Student: Which surface does this 73-residue minibinder cover? The target is a Fis family GAF modulated sigma54 specific transcriptional regulator from Rhodobacterales, possibly just one domain.

Target: MQALLARAARLAASMVPLLIRGETGTGKERLARAIHLCRPDAAPFQVFDCAGCGAGDPPLPAAERGTLFLKGAEDLDAAAQAQLLRSLAGCKLRVIATTRCDLGQRVRDGRFRSDLFFRIAGTALELPPLHLRQDFDWLLDRVLRTASVDGLRLSARARSDLKARRWPGNLRELASTLQAAALLAEGSVIDSHDLPPPLLDTDEAGTAPPDDLRQVLAACGGNMALAARRLGVNRSTVLRRLRSLG

Starting binder: HIDLKKLFPLLEIALEDSGYEVDRLRASPDGKRLFVMVYFGLIQVEYVVPYDPDDTLEDIVAKTLRTIEYFSQ

Modelled complex:
Amino acid sequence: MQALLARAARLAASMVPLLIRGETGTGKERLARAIHLCRPDAAPFQVFDCAGCGAGDPPLPAAERGTLFLKGAEDLDAAAQAQLLRSLAGCKLRVIATTRCDLGQRVRDGRFRSDLFFRIAGTALELPPLHLRQDFDWLLDRVLRTASVDGLRLSARARSDLKARRWPGNLRELASTLQAAALLAEGSVIDSHDLPPPLLDTDEAGTAPPDDLRQVLAACGGNMALAARRLGVNRSTVLRRLRSLG
Amino acid sequence: HIDLKKLFPLLEIALEDSGYEVDRLRASPDGKRLFVMVYFGLIQVEYVVPYDPDDTLEDIVAKTLRTIEYFSQ
Repeated sequence: MQALLARAARLAASMVPLLIRGETGTGKERLARAIHLCRPDAAPFQVFDCAGCGAGDPPLPAAERGTLFLKGAEDLDAAAQAQLLRSLAGCKLRVIATTRCDLGQRVRDGRFRSDLFFRIAGTALELPPLHLRQDFDWLLDRVLRTASVDGLRLSARARSDLKARRWPGNLRELASTLQAAALLAEGSVIDSHDLPPPLLDTDEAGTAPPDDLRQVLAACGGNMALAARRLGVNRSTVLRRLRSLG
Repeated sequence: HIDLKKLFPLLEIALEDSGYEVDRLRASPDGKRLFVMVYFGLIQVEYVVPYDPDDTLEDIVAKTLRTIEYFSQ
């Protein structure tokens, strides 16, 4: 981890395109924002969630300078890839992208454009999964403080149990587990029996919003970001659903 | 110090025809910078707007518009 952070600090001062690889929940966006905040100017940070991209929604940057953060670059379809490449021409944007997969292999397979790949992946960083972090004990204590109101502590058995888990959902899963354990603990110490079991099979059961999406949007005065927050979904999800209603 | 609840609708009006949708406002802990989070289509943008303690809400709106214009060129 120290070598990764040292490399990220050196890259923060440059305009070199950066690809951050890692599993879901490893902190890729937090690292990208930290790199952006090292800039000497007050340039904007622009986020494009590639999973929300429809065929008619090209990733057109709003600002011509600053950082463009491409969340989940593997989710760009061919039309979006071509349009993004055109939009980046002539811009002075620092590109930071994330991926959960081997994007270079997708280039070799013809599923990702090579010209775009070299425009967004000038160098790469790998975020380790949580169970391989050498600073796990420090992270555990930090996440516990965030997940609980008071000075709850972990027993040695509970800490050992948590450290032995694989954490496929990484920091996000750890935070949920500690929140639940904090509610179950009857004293000031969380013990192993207070820990929920590992989530080995996470259903993708969508929270189905009401069929009257337009009614919620009208109550928000047409503000899609506010409507998305009330519905518990991403703004891109609201846009997709509105388009499917016609 | 700065009344973000009053500032939010003023920014919504000022940005209505620019294609921006205001998402959220946050002041820095030192009271010197405003973080303006907006959407432009599918792009979320965070602009950083410095302001003075004596600025009116209208002054801050004008500074926000100038910041957006500066980085759009």

Tutor: It covers the target strand from F45 to F48, the loops around P44, A62 and R65, and helical R33. All structures and binding effects here come from computation, not experiment.

Student: The starting binder is our working design. Are E to D at position 21 and F to M at position 40 expected to enhance or reduce affinity?

Tutor: Expected to reduce it greatly, leaving no reliable pose. Binder F40 rests against target A62, while E21 has no steady contact. Either substitution could be responsible.

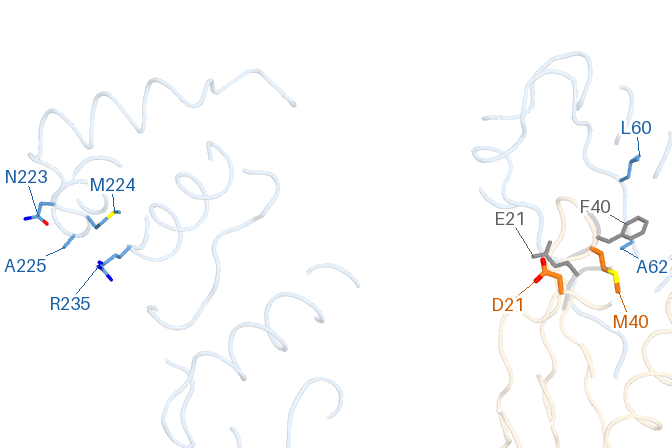
Binder positions 21 (E to D) and 40 (F to M) near target A62 and R235, with old side chains gray, new ones orange and target residues blue. Here and below, any dashes link polar atoms that lie close in one sampled model; the text counts only contacts that most of the models share.

Student: How do Y to D at position 70 and F to N at position 71 affect the favourability of binding?

Tutor: It goes down in the prediction. Binder Y70 packs and hydrogen-bonds with target R65, which D70 only grazes. N71 keeps target P44 and the backbone bond to E64, but loses A43 and R65. Binder I43 gains target P61, apparently too little to offset two missing rings.

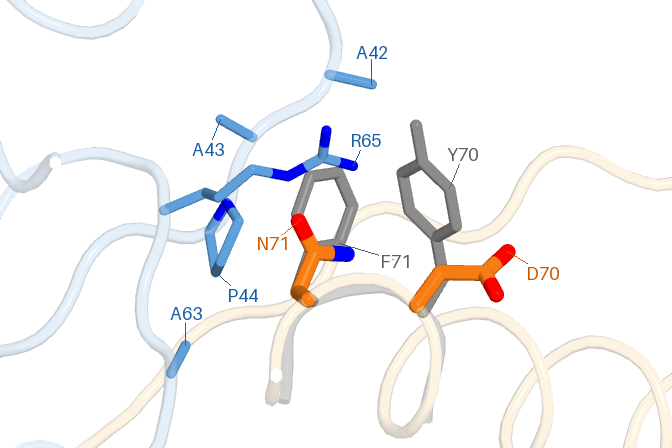
Y to D at position 70 and F to N at position 71, with target P44 and R65.

Student: Describe binding with E to R at position 12 and Y to W at position 70.

Tutor: It is predicted to be far weaker than the working design's, with no dependable placement. Binder E12, in the first helix, has no steady contact. The larger ring may fit target R65 poorly, or the charge reversal may matter.

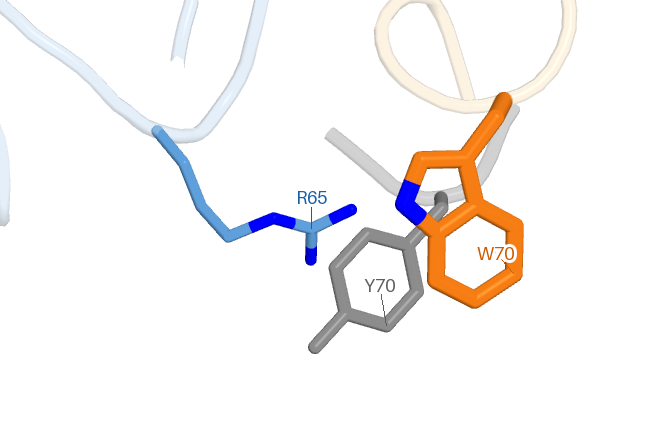
Y to W at position 70, with target R65.

Student: Briefly: V to A at position 45, E to R at position 46, and binding?

Tutor: Predicted to impair it severely, with no trustworthy pose. In the binder's third strand, V45 packs against target Q46, and E46 forms a salt bridge with target R33. Alanine offers less surface, and arginine would plausibly repel R33.

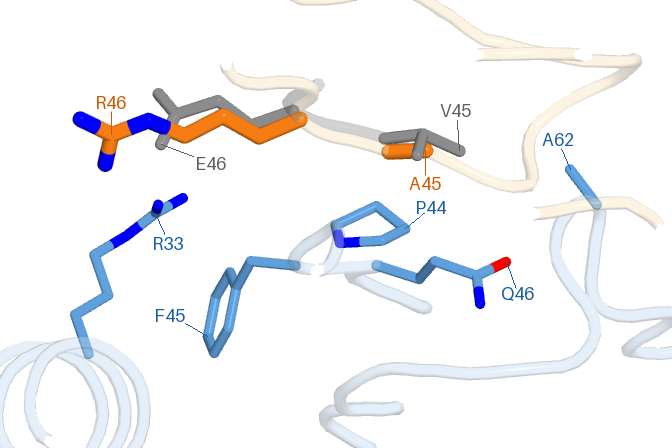
V to A at position 45 and E to R at position 46, with target R33 and Q46.

Student: Would V to T at position 48 with F to M at position 71 bind less well?

Tutor: Yes, far less well in the model, which cannot place it confidently. Binder V48 covers target A42, and F71 covers A43, P44 and R65. Added polarity and a lost ring could both hurt.

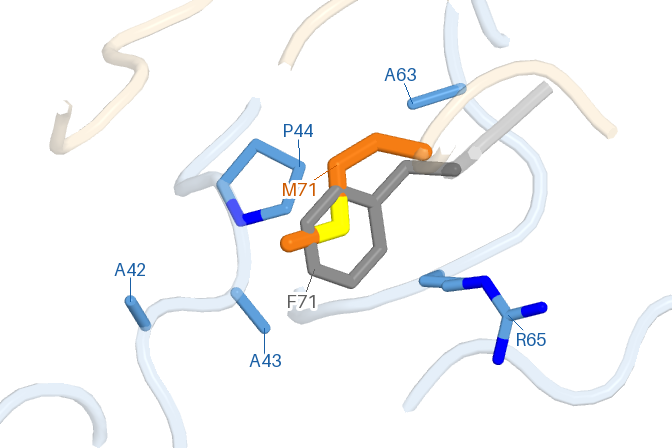
F to M at position 71, with target A43, P44 and R65.

Student: Claim: L to M at position 42 with S to N at position 72 makes a better binder. Agree?

Tutor: Disagree; predicted binding is worse. Binder loop residue 42 keeps target F48 but trades D57 for G52, while residue 72 still only brushes the target loop around E64. These shifts offer no clear explanation.

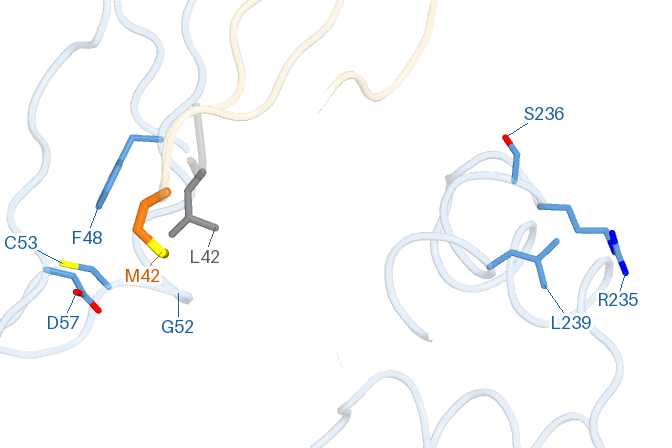
L to M at position 42, with target F48, G52 and D57.

Student: Are E to L at position 12 and E to D at position 21 expected to enhance or reduce affinity?

Tutor: Expected to reduce it sharply, leaving the pose uncertain. Neither binder glutamate touches the target steadily, so contacts don't explain this.

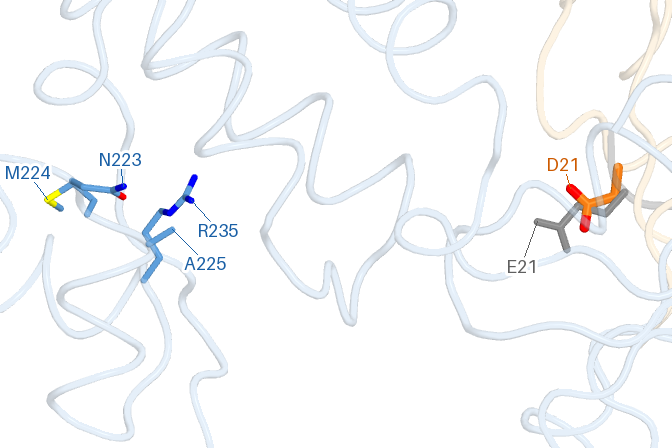
E to D at position 21, with target N223 and R235.

Student: How do Y to E at position 20 and F to I at position 71 affect the favourability of binding?

Tutor: It falls steeply in the prediction, and no convincing pose emerges. Binder Y20 lies against target A62, whose methyl group offers a charge nothing. Branched isoleucine may also cover target P44 less well than a flat ring.

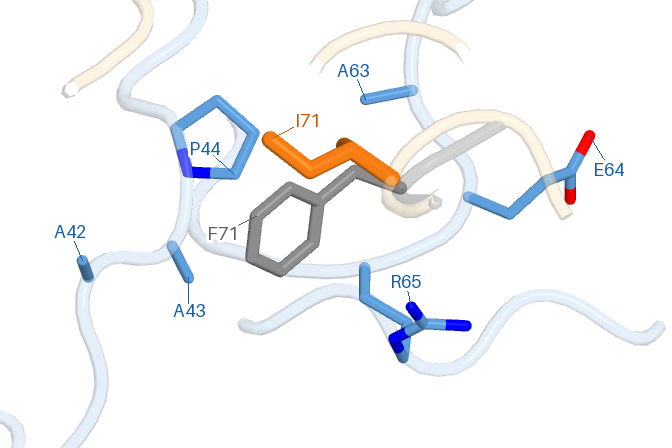
F to I at position 71, with target A43, P44 and R65.

Student: Describe binding with L to F at position 42 and F to Y at position 71.

Tutor: It is predicted to roughly match the working design, which stays unchanged. Binder F42 keeps target D57 and exchanges F48 for C53. Y71 preserves the phenylalanine's contacts, suggesting room for a hydroxyl.

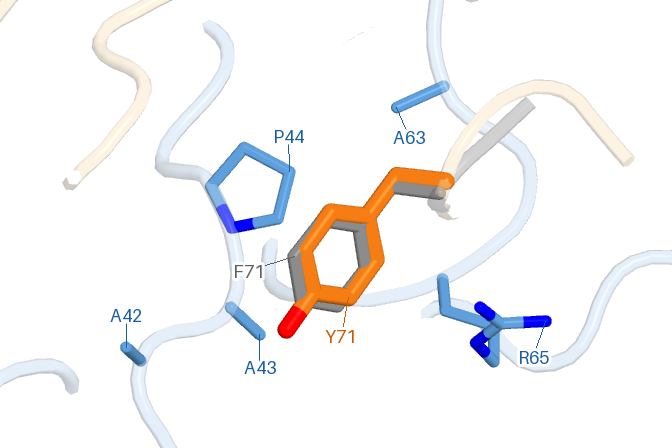
F to Y at position 71, with target A43, P44 and R65.

Student: Briefly: Y to F at position 20, F to L at position 71, and binding?

Tutor: Predicted to impair it badly, with no reliable pose. The binder loses a hydroxyl near target A62 and the ring over P44. With methionine and isoleucine faring similarly at 71, greasiness alone seems insufficient, though each comes with a second substitution.

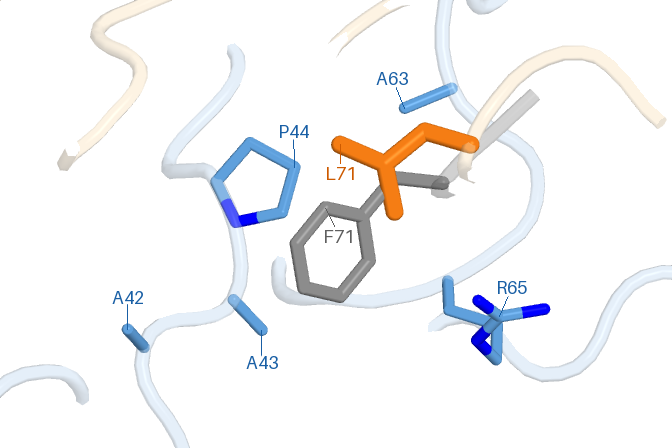
F to L at position 71, with target A43, P44 and R65.

Student: Would G to A at position 41 with Y to F at position 47 bind less well?

Tutor: Yes, much less well in the model, with no settled placement. Binder Y47 packs against target P44, and G41 has no steady contact. The loop may need glycine's flexibility, or the tyrosine's hydroxyl may matter.

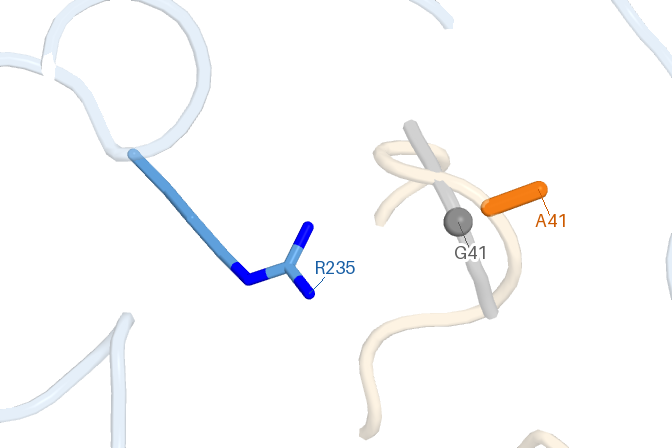
G to A at position 41, with target R235.

Student: Claim: L to G at position 42 with S to G at position 72 makes a better binder. Agree?

Tutor: Disagree; predicted binding is far worse, and the pose is doubtful. Glycine removes the binder side chain covering target F48 and D57. At barely engaged position 72, it could loosen the helix.

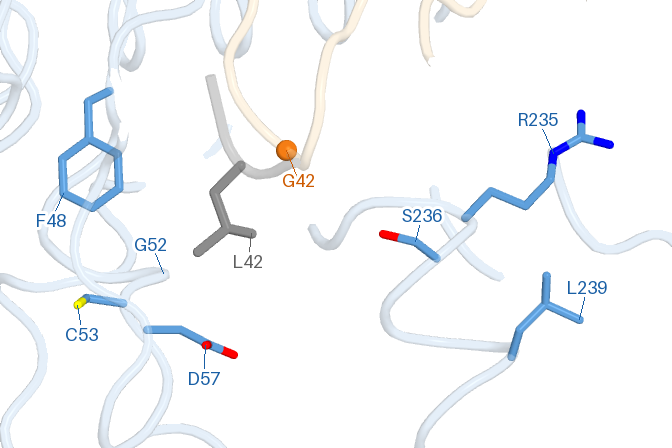
L to G at position 42, with target F48 and D57.

Student: Are F to K at position 40 and I to M at position 43 expected to enhance or reduce affinity?

Tutor: Expected to enhance it, so both enter the working design. Binder K40 still packs against target A62. M43 keeps target Q46 and F48 and reaches P59 and L68 in place of L60, while binder L42 gains target G52. Methionine's flexible reach may suit this largely nonpolar patch, but neither substitution is isolated.

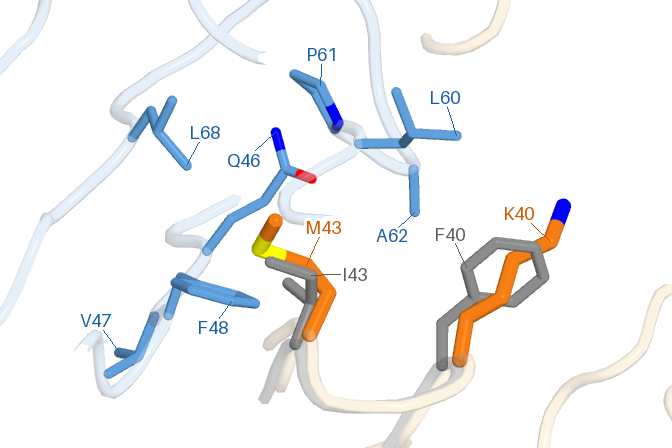
F to K at position 40 and I to M at position 43, with target F48, A62 and L68.

Student: How do V to W at position 48 and S to F at position 72 affect the favourability of binding?

Tutor: It drops greatly in the prediction. Binder W48 still meets target A42, and F72 only skims A62 and E64. Binder E46 and F71 even gain packing on target F45 and A42, respectively, so contacts leave the loss unexplained.

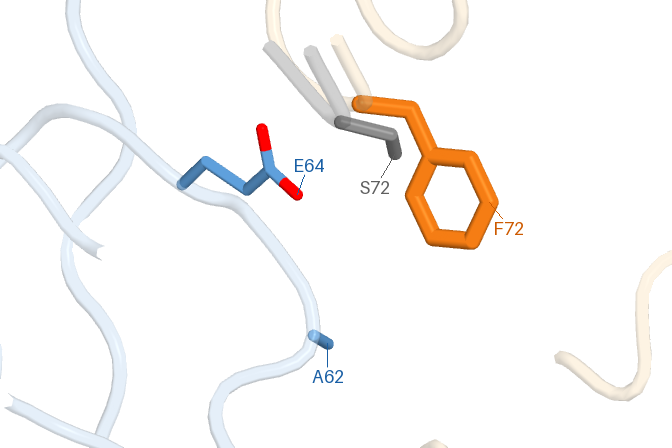
S to F at position 72, with target A62 and E64.

Student: Describe binding with E to D at position 46 and F to W at position 71.

Tutor: It is predicted to be tighter than the working design's, and both carry forward. Binder E46 has by now lost its salt bridge to target R33; D46 restores it and keeps the backbone bond to F45. W71 retains the old contacts and spreads onto target D41 and A42. Either gain could contribute.

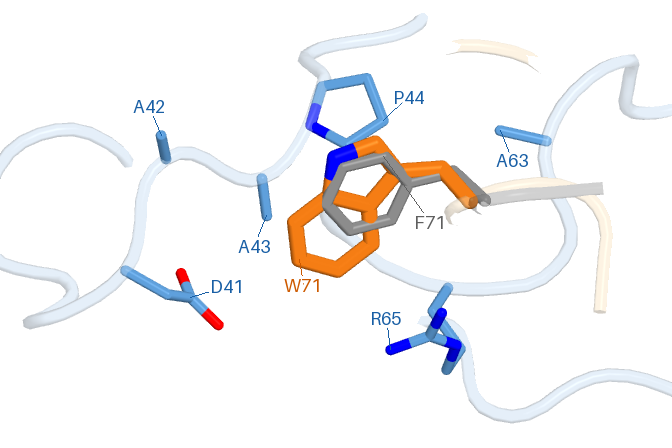
F to W at position 71, with target D41, A42, P44 and R65.

Student: Briefly: D to E at position 46, S to N at position 72, and binding?

Tutor: Predicted to impair it. Binder E46 loses the bridge to target R33, residue 72 stays peripheral, and binder Y47 gains target A63. Glutamate makes that bridge in the starting design, so aspartate's apparent advantage may depend on its surroundings.

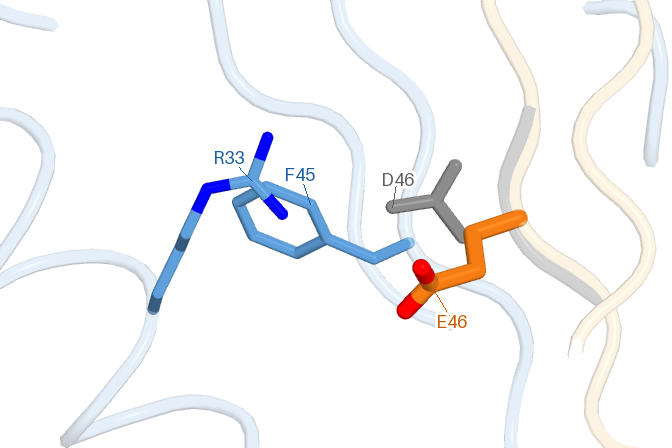
D to E at position 46, with target R33 and F45.

Student: Would Q to N at position 44 with S to N at position 72 bind less well?

Tutor: Yes, less well in the model. Binder N44 keeps the backbone bond to target V47, but binder Y20 loses target A62. Every variant with N72 fares worse, making it suspect, though it never appears alone.

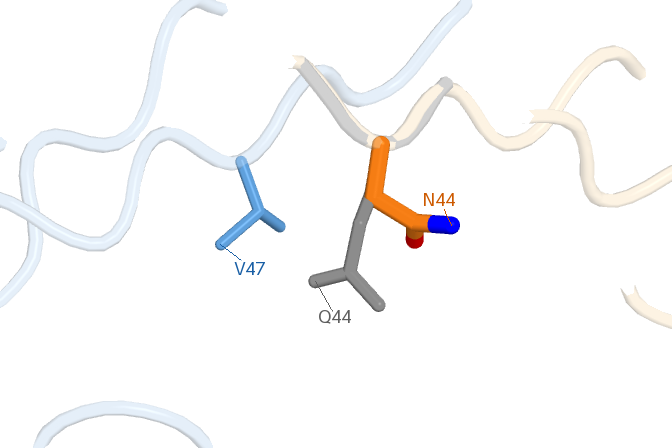
Q to N at position 44, with target V47.

Student: Which design comes out best overall?

Tutor: The one carrying K40, M43, D46 and W71, with a confidently modelled interface and far better predicted binding than the start.

Final binder: HIDLKKLFPLLEIALEDSGYEVDRLRASPDGKRLFVMVYKGLMQVDYVVPYDPDDTLEDIVAKTLRTIEYWSQ

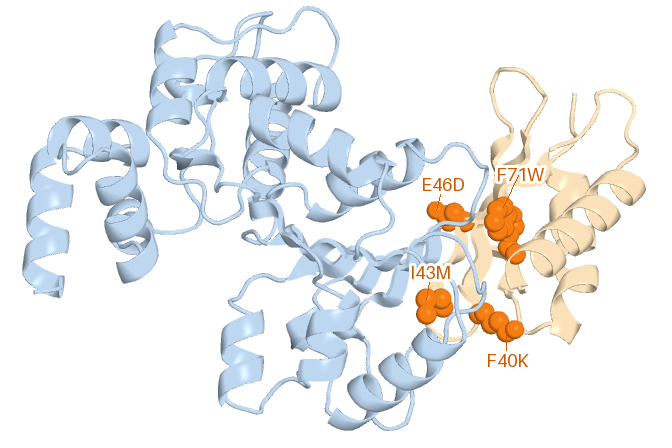
The final complex, with the target pale blue, the binder pale orange and the substituted side chains as orange spheres.

Student: What does this target want from a binder?

Tutor: The predictions favor a strand whose backbone pairs with target V47 and F45 through binder positions 44 and 46, with an acid at 46, here aspartate, facing target R33. They favor nonpolar bulk at binder 42 and 43, with methionine at 43 reaching target F48 and L68. Binder 71 seems to need an aromatic ring over target P44, with tryptophan covering most, alongside Y70 against target R65. Binder Y20, V45, Y47 and V48 supply further packing.

They disfavor a positive charge at binder 46, nonaromatic residues at 70 or 71, glycine at 42 and replacing S72. Even substitutions with little target contact can accompany large predicted losses. Because substitutions come in pairs, each single-position preference remains an inference.